# Tracing substitutions in a minibinder

The target was an invasion associated locus B family protein from Acinetobacter.

Target sequence: MSKGPISILHVNHQYIVNIGEKHLKDNPAFIHIDNKEILQEREGLFRNGSELIKQFKGGNYAFTRFQNNKKQLIENKISLDGFTDAFNDMEAQFSKLGADRNYSF

Starting binder: QEKEYPPRVFQIRSKDLGLPANIFKLYNKESEFSREEYKEILRSFLELVARRFGLEFELFEEDGRIYVNLRRR

Co-folded model of the target and the binder:
């Protein structure tokens, strides 16, 4: 079954949110939380995702829709139960890494 | 076992940004994503970000850990 991940990247004091994966190029992805208005962005990439994250914290379900690069329509109903705790854990880990350090690998 | 999956949070290094970055996946069931699916989702996301922001990335795995290098094109 096709999946509809939601990805969050924290960088330079901003949040980038991506809805879905392997999008059909230039096609929109759509999301709405509970009964709120539908939001959309090209290939699901919300360059400033702060408002969307606020809705995740206050919501119960996210409803997502996108078309993948095989032209399949992918729709998901995603529970937001536990999102705030998971987000806070992510932020705690980000703080531990420090803004000015590089790790050698 | 779930310990063997990549962590939900990883460090992205960038010489041009100077800040680490975290990626958090939100989905209904963690077990729906195999390790390989997780890596594919991460790669798809990084490819999109790289294209849209004019960046280059390297993604590699060593000793069960995932590493990402990000830099301006």
């Amino acid at each position: 079954m096709s999946k509809g991940p939601i990805s969050i990247l924290h960088v330079n004091h901003q949040y980038i949110v991506n809805i879905g994966e392997k999008h059909l190029k230039d096609n929109p992805a759509f999301i709405h939380i509970d009964n709120k208005e539908i939001l959309q962005e090209r290939e699901g990439l919300f360059r400033n995702g702060s408002e969307l994250i606020k809705q995740f914290k206050g919501g119960n379900y996210a409803f997502t829709r996108f078309q993948n690069n095989k032209k399949q329509l992918i729709e998901n109903k995603i529970s937001l139960d536990g999102f705030t705790d998971a987000f806070n854990d992510m932020e705690a880990q980000f703080s531990k890494l420090g803004a000015d350090r590089n790790y050698s690998f | 076992q779930e310990k063997e999956y990549p962590p939900r949070v990883f460090q992205i290094r960038s010489k041009d940004l100077g800040l680490p970055a975290n990626i958090f996946k939100l989905y209904n069931k963690e077990s729906e994503f195999s390790r390989e699916e997780y890596k594919e989702i991460l790669r798809s996301f990084l490819e999109l970000v790289a294209r849209r922001f004019g960046l280059e990335f390297e993604l590699f795995e060593e000793d069960g850990r995932i590493y990402v290098n990000l830099r301006r094109r």

All structures and binding outcomes here were predicted from modeled complexes, not measured.

## P7F+S44D

In silico, P7F+S44D greatly raised affinity for the target. Binder loop residue P7 had no stable partner, whereas F7 lay against target G82, F83 and A86, where small side chains plausibly left room for a ring. Binder D44 kept serine's hydrogen bond to the target K22 backbone and added packing there. The pose also shifted, and neither substitution was tested alone. This mutant became the parent, the design used for further substitutions.

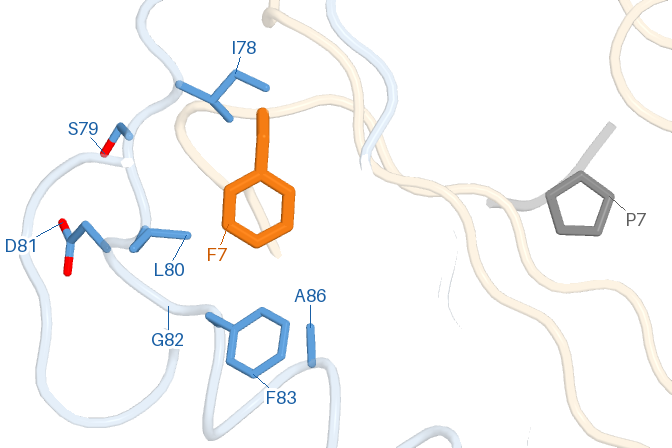
P7F is shown near target G82, F83 and A86, with the old side chain gray (overlaid on the new pose), the new orange and the target blue. Only one of the repeated predictions is pictured each time, with dashes for its possible hydrogen bonds; some don't hold up in repeat predictions, and the text doesn't count them.

## R13K+S31E

R13K+S31E left predicted affinity about unchanged, so the parent stayed. Like arginine, binder K13 only grazed the target. Binder E31 packed against target K3, but the binder's own K3 lost its salt bridge to target D89, perhaps offsetting that gain.

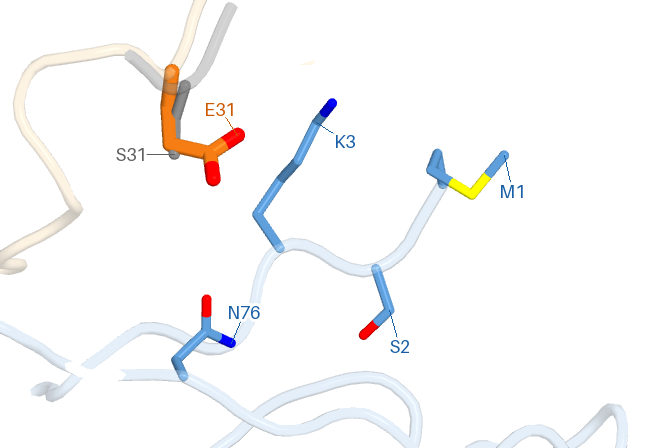
S31E is shown beside target S2, K3 and N76.

## E37R+R51I

When E37R+R51I was introduced, the modeled complex was much weaker, and the mutant was dropped. On the binder helix, R37 gained a salt bridge to target E21 but approached the likewise positive target K22. Binder I51 lost arginine's salt bridge to target E43. Both changes may have worsened the charge match.

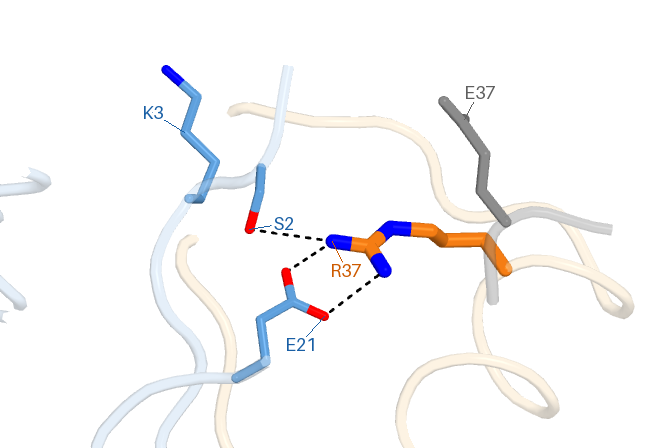
E37R is shown with target K3 and E21.

## Y5R+F45W

For Y5R+F45W, predicted binding strength shrank sharply. In the parent, which was kept, Y5 touched target G82 and A86, and F45 touched target S7, L9 and N18. The mutant could not be placed reliably, so its contacts were unknown. Tryptophan may have been too bulky, or arginine a poor replacement for a ring.

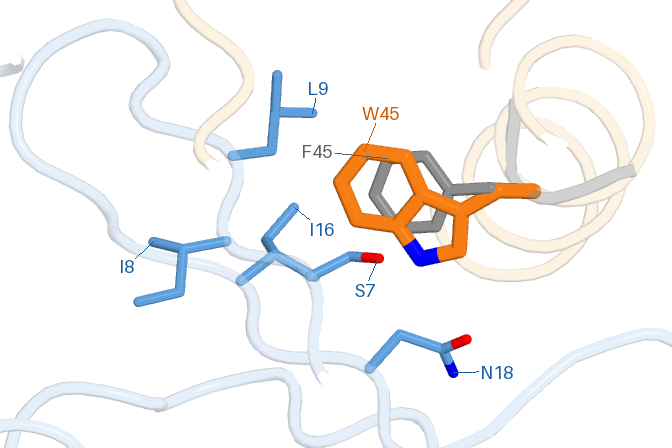
F45W is shown among target S7, L9 and N18.

## S14L+I41H

In silico, S14L+I41H lowered affinity substantially and was rejected. Binder H41 added a hydrogen bond to its existing neighbor, target E21, while binder Y27 lost one to it. Leucine could not reproduce binder S14's hydrogen bond to target R101, and nearby backbone bonds to that arginine vanished too, suggesting a loosened loop.

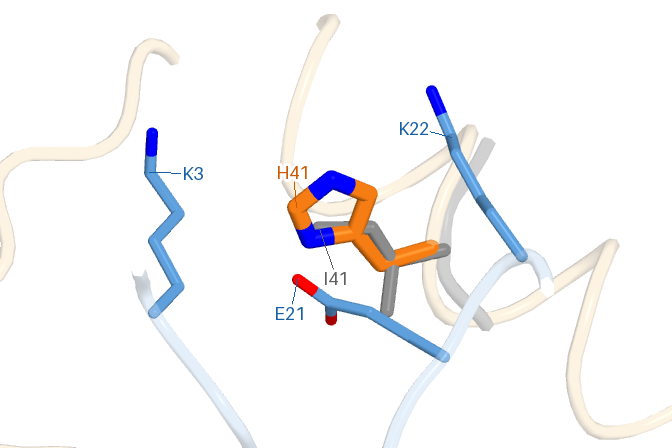
I41H is shown near target K3, E21 and K22.

## Y5F+L48I

Y5F+L48I cut predicted affinity steeply and was discarded. Binder F5 retained tyrosine's packing, while binder position 48 switched from target E43 to L45. Binder S14, K15 and L17 all lost hydrogen bonds to target R101, which the modest local changes did not explain.

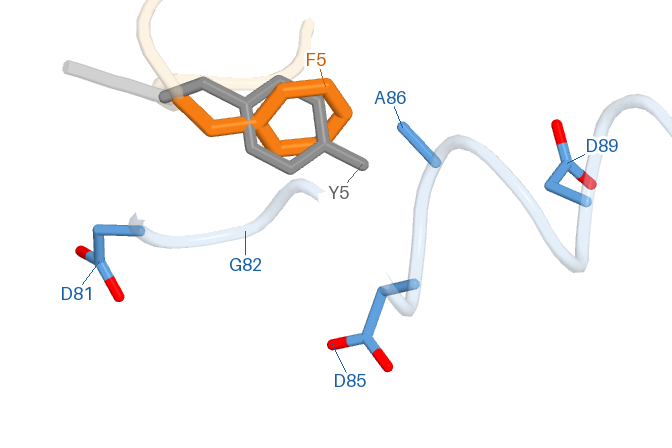
Y5F is shown beside target G82, D85 and A86.

## K15E+L26F

With K15E+L26F, the modeled complex was far weaker, and the parent stood. Binder L26 had packed against target F83, and F26 also reached target I6, I78 and L80. However, binder positions 14, 15, 17 and 18 lost their bonds to target R101, a cost that may have outweighed the extra hydrophobic contact.

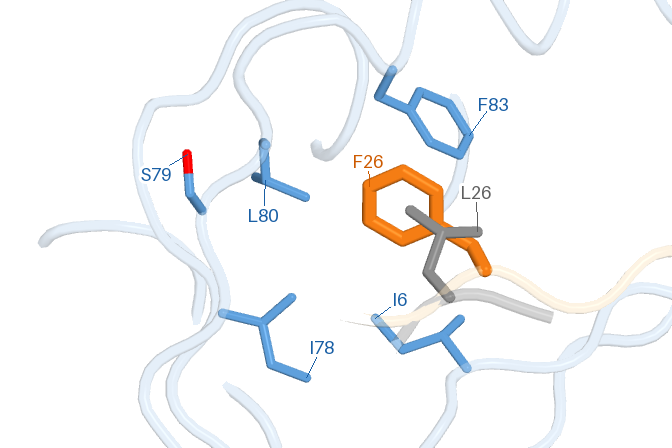
L26F is shown among target I6, I78, L80 and F83.

## F7P+Y27F

For F7P+Y27F, computed binding strength fell markedly, so neither substitution was kept. Restoring proline removed the packing against target G82, F83 and A86. Binder F27, lacking tyrosine's hydroxyl, lost the hydrogen bond to target E21. The result supported a role for binder F7 without isolating it.

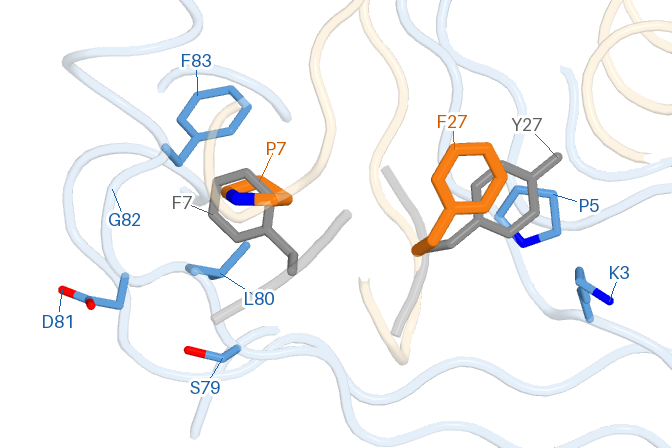
F7P and Y27F are shown with target K3, P5, G82 and F83.

## N22I+L55Y

In silico, N22I+L55Y raised affinity, and the mutant became the parent. Binder I22 preserved backbone pairing with target H10 but traded asparagine's hydrogen bonds for broader packing across target M90, Q93, F94 and L97. That largely nonpolar helix face probably suited isoleucine. Binder Y55 also reached target V11, where leucine had made no lasting contact, so either substitution could have contributed.

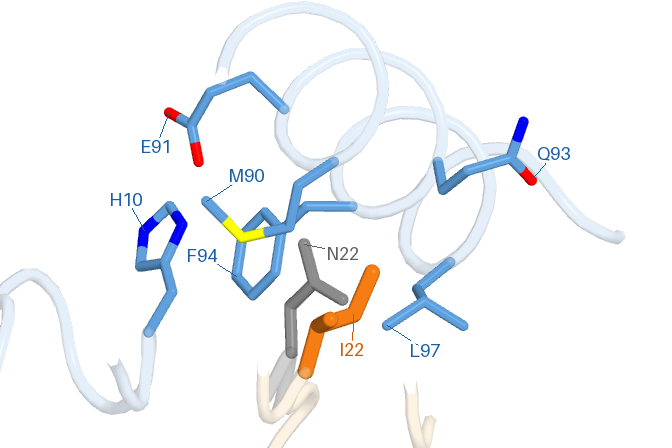
N22I is shown against target H10, M90, F94 and L97.

## D44E+R72F

D44E+R72F kept predicted affinity roughly level and was not adopted. Binder E44 still touched target K22 but lost the hydrogen bond to its backbone. Binder F72 rested against target N12, which arginine had only brushed, possibly compensating.

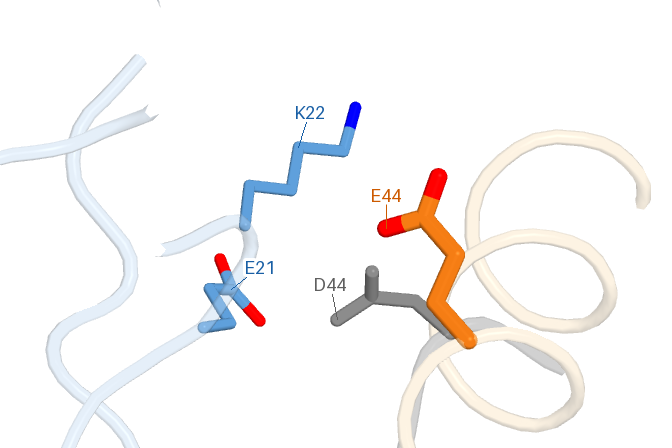
D44E is shown beside target E21 and K22.

## Q11I+F24L

When Q11I+F24L was introduced, the modeled complex was about as tight, leaving the parent in place. Binder I11 exchanged a hydrogen bond to target D89 for packing against target Q93. Binder L24 touched fewer residues than phenylalanine but held target A86 and M90, suggesting that the ring was dispensable.

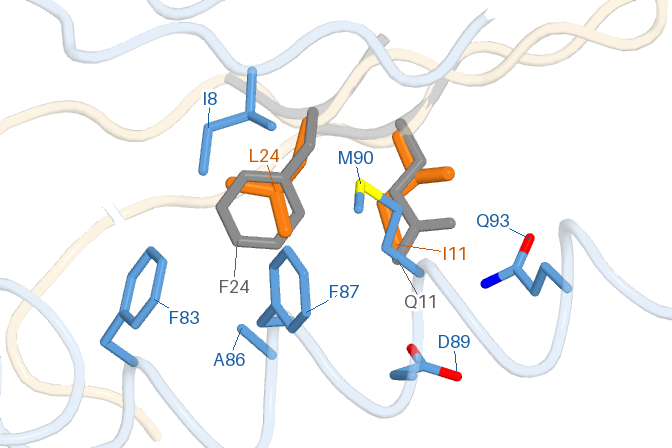
F24L and Q11I are shown with target I8, A86, M90 and Q93.

## K25V+R52Q

For K25V+R52Q, predicted binding strength held about steady, and the parent remained. Binder V25 touched target S7 without lysine's hydrogen bond. Binder Q52 gave up a salt bridge to target E43 and a bond to the target R42 backbone, but escaped that arginine's like charge. These effects may have canceled.

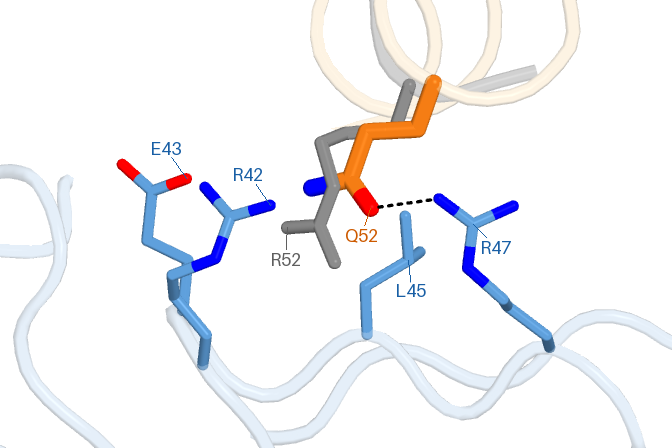
R52Q is shown near target R42, E43 and L45.

## S14G+L70K

In silico, S14G+L70K greatly lowered affinity and was dropped. Binder L70 had covered target L9, whereas lysine found no stable partner, probably because its charge suited that nonpolar spot poorly. Binder S14 had only skimmed target L97 in this parent, but glycine may have made the loop more flexible.

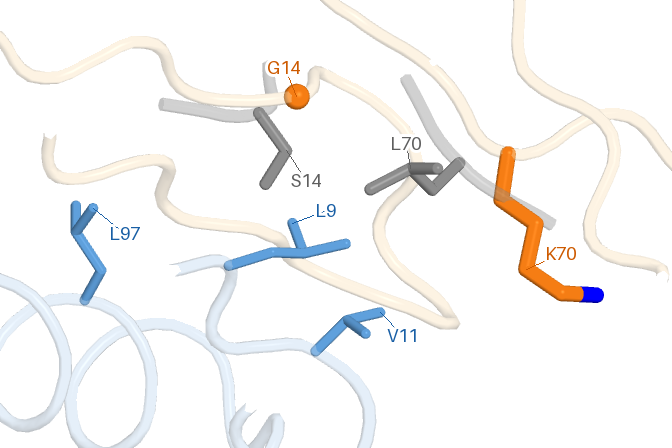
L70K and S14G are shown with target L9, V11 and L97.

## I23V+F53L

I23V+F53L left computed affinity essentially unchanged and was not carried forward. Binder position 23 remained at the fringe of target I8 and L9. Binder L53 preserved phenylalanine's contacts with target I16, L45 and R47, so a smaller hydrophobic side chain apparently sufficed.

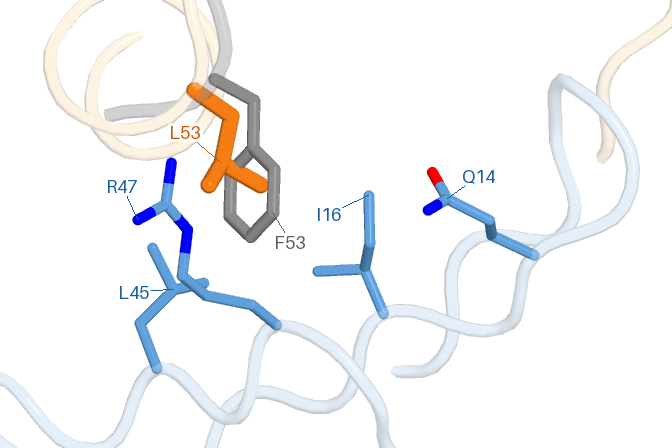
F53L is shown among target I16, L45 and R47.

## R13F+A21F

With R13F+A21F, the predicted complex was much weaker, and the mutant was rejected. Binder F13 still touched target L97, and F21 added target L9 to alanine's contact with target V11. Yet binder Q11, P20 and I22 each lost packing against the target helix, hinting that the added bulk displaced neighbors.

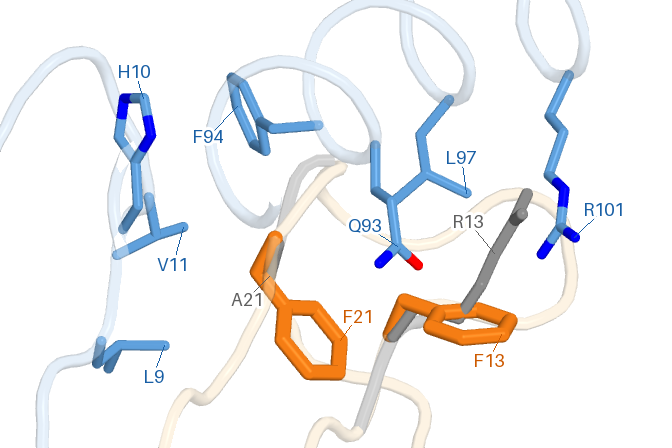
A21F and R13F are shown near target L9, V11 and L97.

## P20V+F53L

For P20V+F53L, modeled binding strength dropped steeply, so the parent stayed. Binder V20 kept proline's contact with target F94 and added target L97, but binder Y5 and P6 lost packing. Because F53L had been tolerated alongside I23V, P20V was the likelier cause, perhaps through losing proline's backbone constraint.

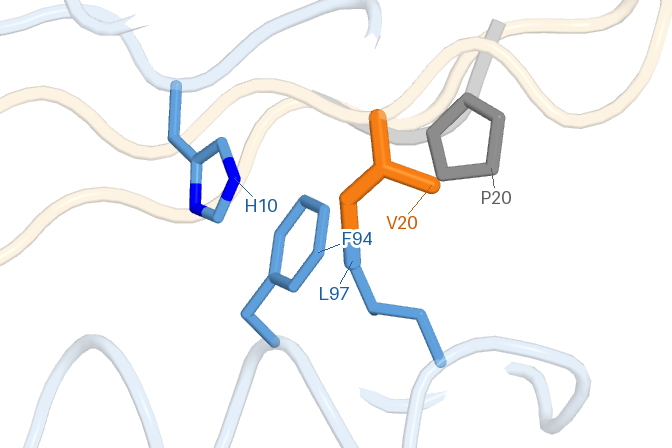
P20V is shown beside target H10, F94 and L97.

## F24M+K25L

In silico, F24M+K25L raised affinity, making this mutant the parent. Binder M24 kept backbone pairing with target I8, though its packing narrowed to target A86 and M90. Binder L25 touched target S7 without lysine's hydrogen bond. F24L and K25V had made similar contacts in mutants that gained nothing, so these alone did not explain the improvement. The strand may have settled better, since binder L26 reached target I78 and binder K15 regained its bond to target R101.

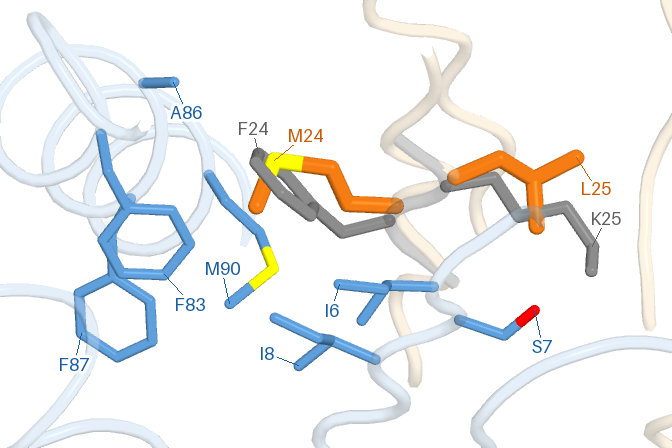
F24M and K25L are shown with target S7, I8, A86 and M90.

## R13F+K15E

R13F+K15E reduced predicted affinity sharply and was discarded. Binder F13 extended beyond target L97 to N102 and Y103, but binder positions 15 and 17 lost their backbone bonds to target R101. Both mutants containing K15E showed this loss, suggesting that an opposite charge nearby was not enough to hold the arginine.

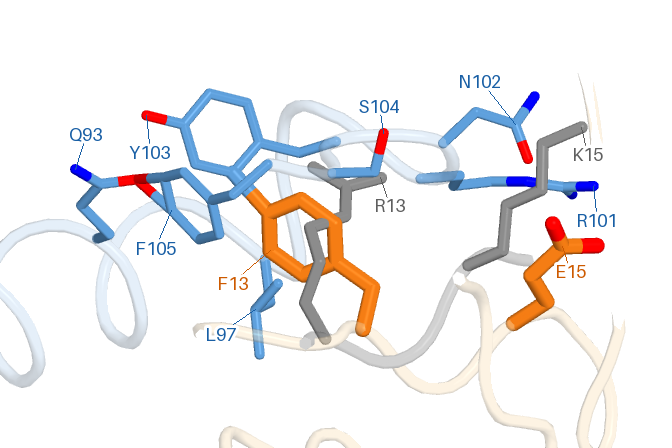
R13F and K15E are shown near target L97, R101 and Y103.

## The final design

The best design carried P7F+N22I+F24M+K25L+S44D+L55Y. It had a confidently modeled interface and was predicted to bind far better than the starting binder.

Final sequence: QEKEYPFRVFQIRSKDLGLPAIIMLLYNKESEFSREEYKEILRDFLELVARRFGYEFELFEEDGRIYVNLRRR

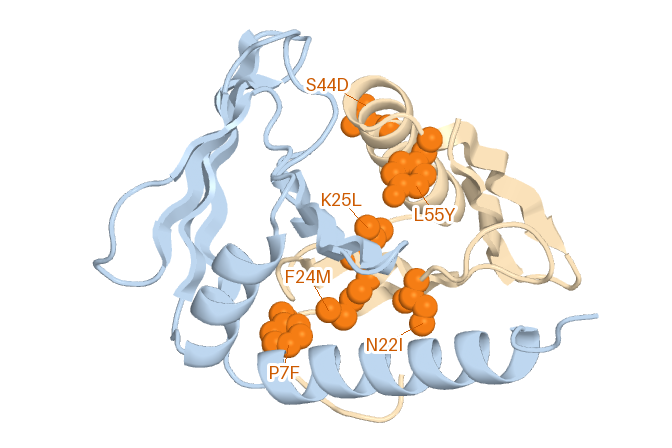
The final complex is shown with the target pale blue, the binder pale orange and the substituted side chains as orange spheres.

## What this target wants from a binder

The predictions favored a binder strand whose backbone at positions 22, 24 and 26 paired with target H10, I8 and I6. Its side chains were hydrophobic, with isoleucine, methionine and leucine facing the target helix from F83 to L97. Aromatic binder residues at 5 and 7 covered target G82 and A86, while binder F45, Y55, L70 and a hydrophobic residue at 53 covered the target sheet around L9, V11 and I16.

Around this core, the models favored acidic binder residues at 37, 40 and 44 near target K3 and K22, binder R51 opposite target E43, and hydrogen bonds from binder loop 14–18 to target R101.

Because substitutions came in pairs, the warnings remained inferences. The predictions argued against disturbing that loop or binder P20, placing positive charge at binder positions 5, 37 or 70, and adding bulk at 21 or 45. Extra packing often failed to help when established contacts were lost elsewhere.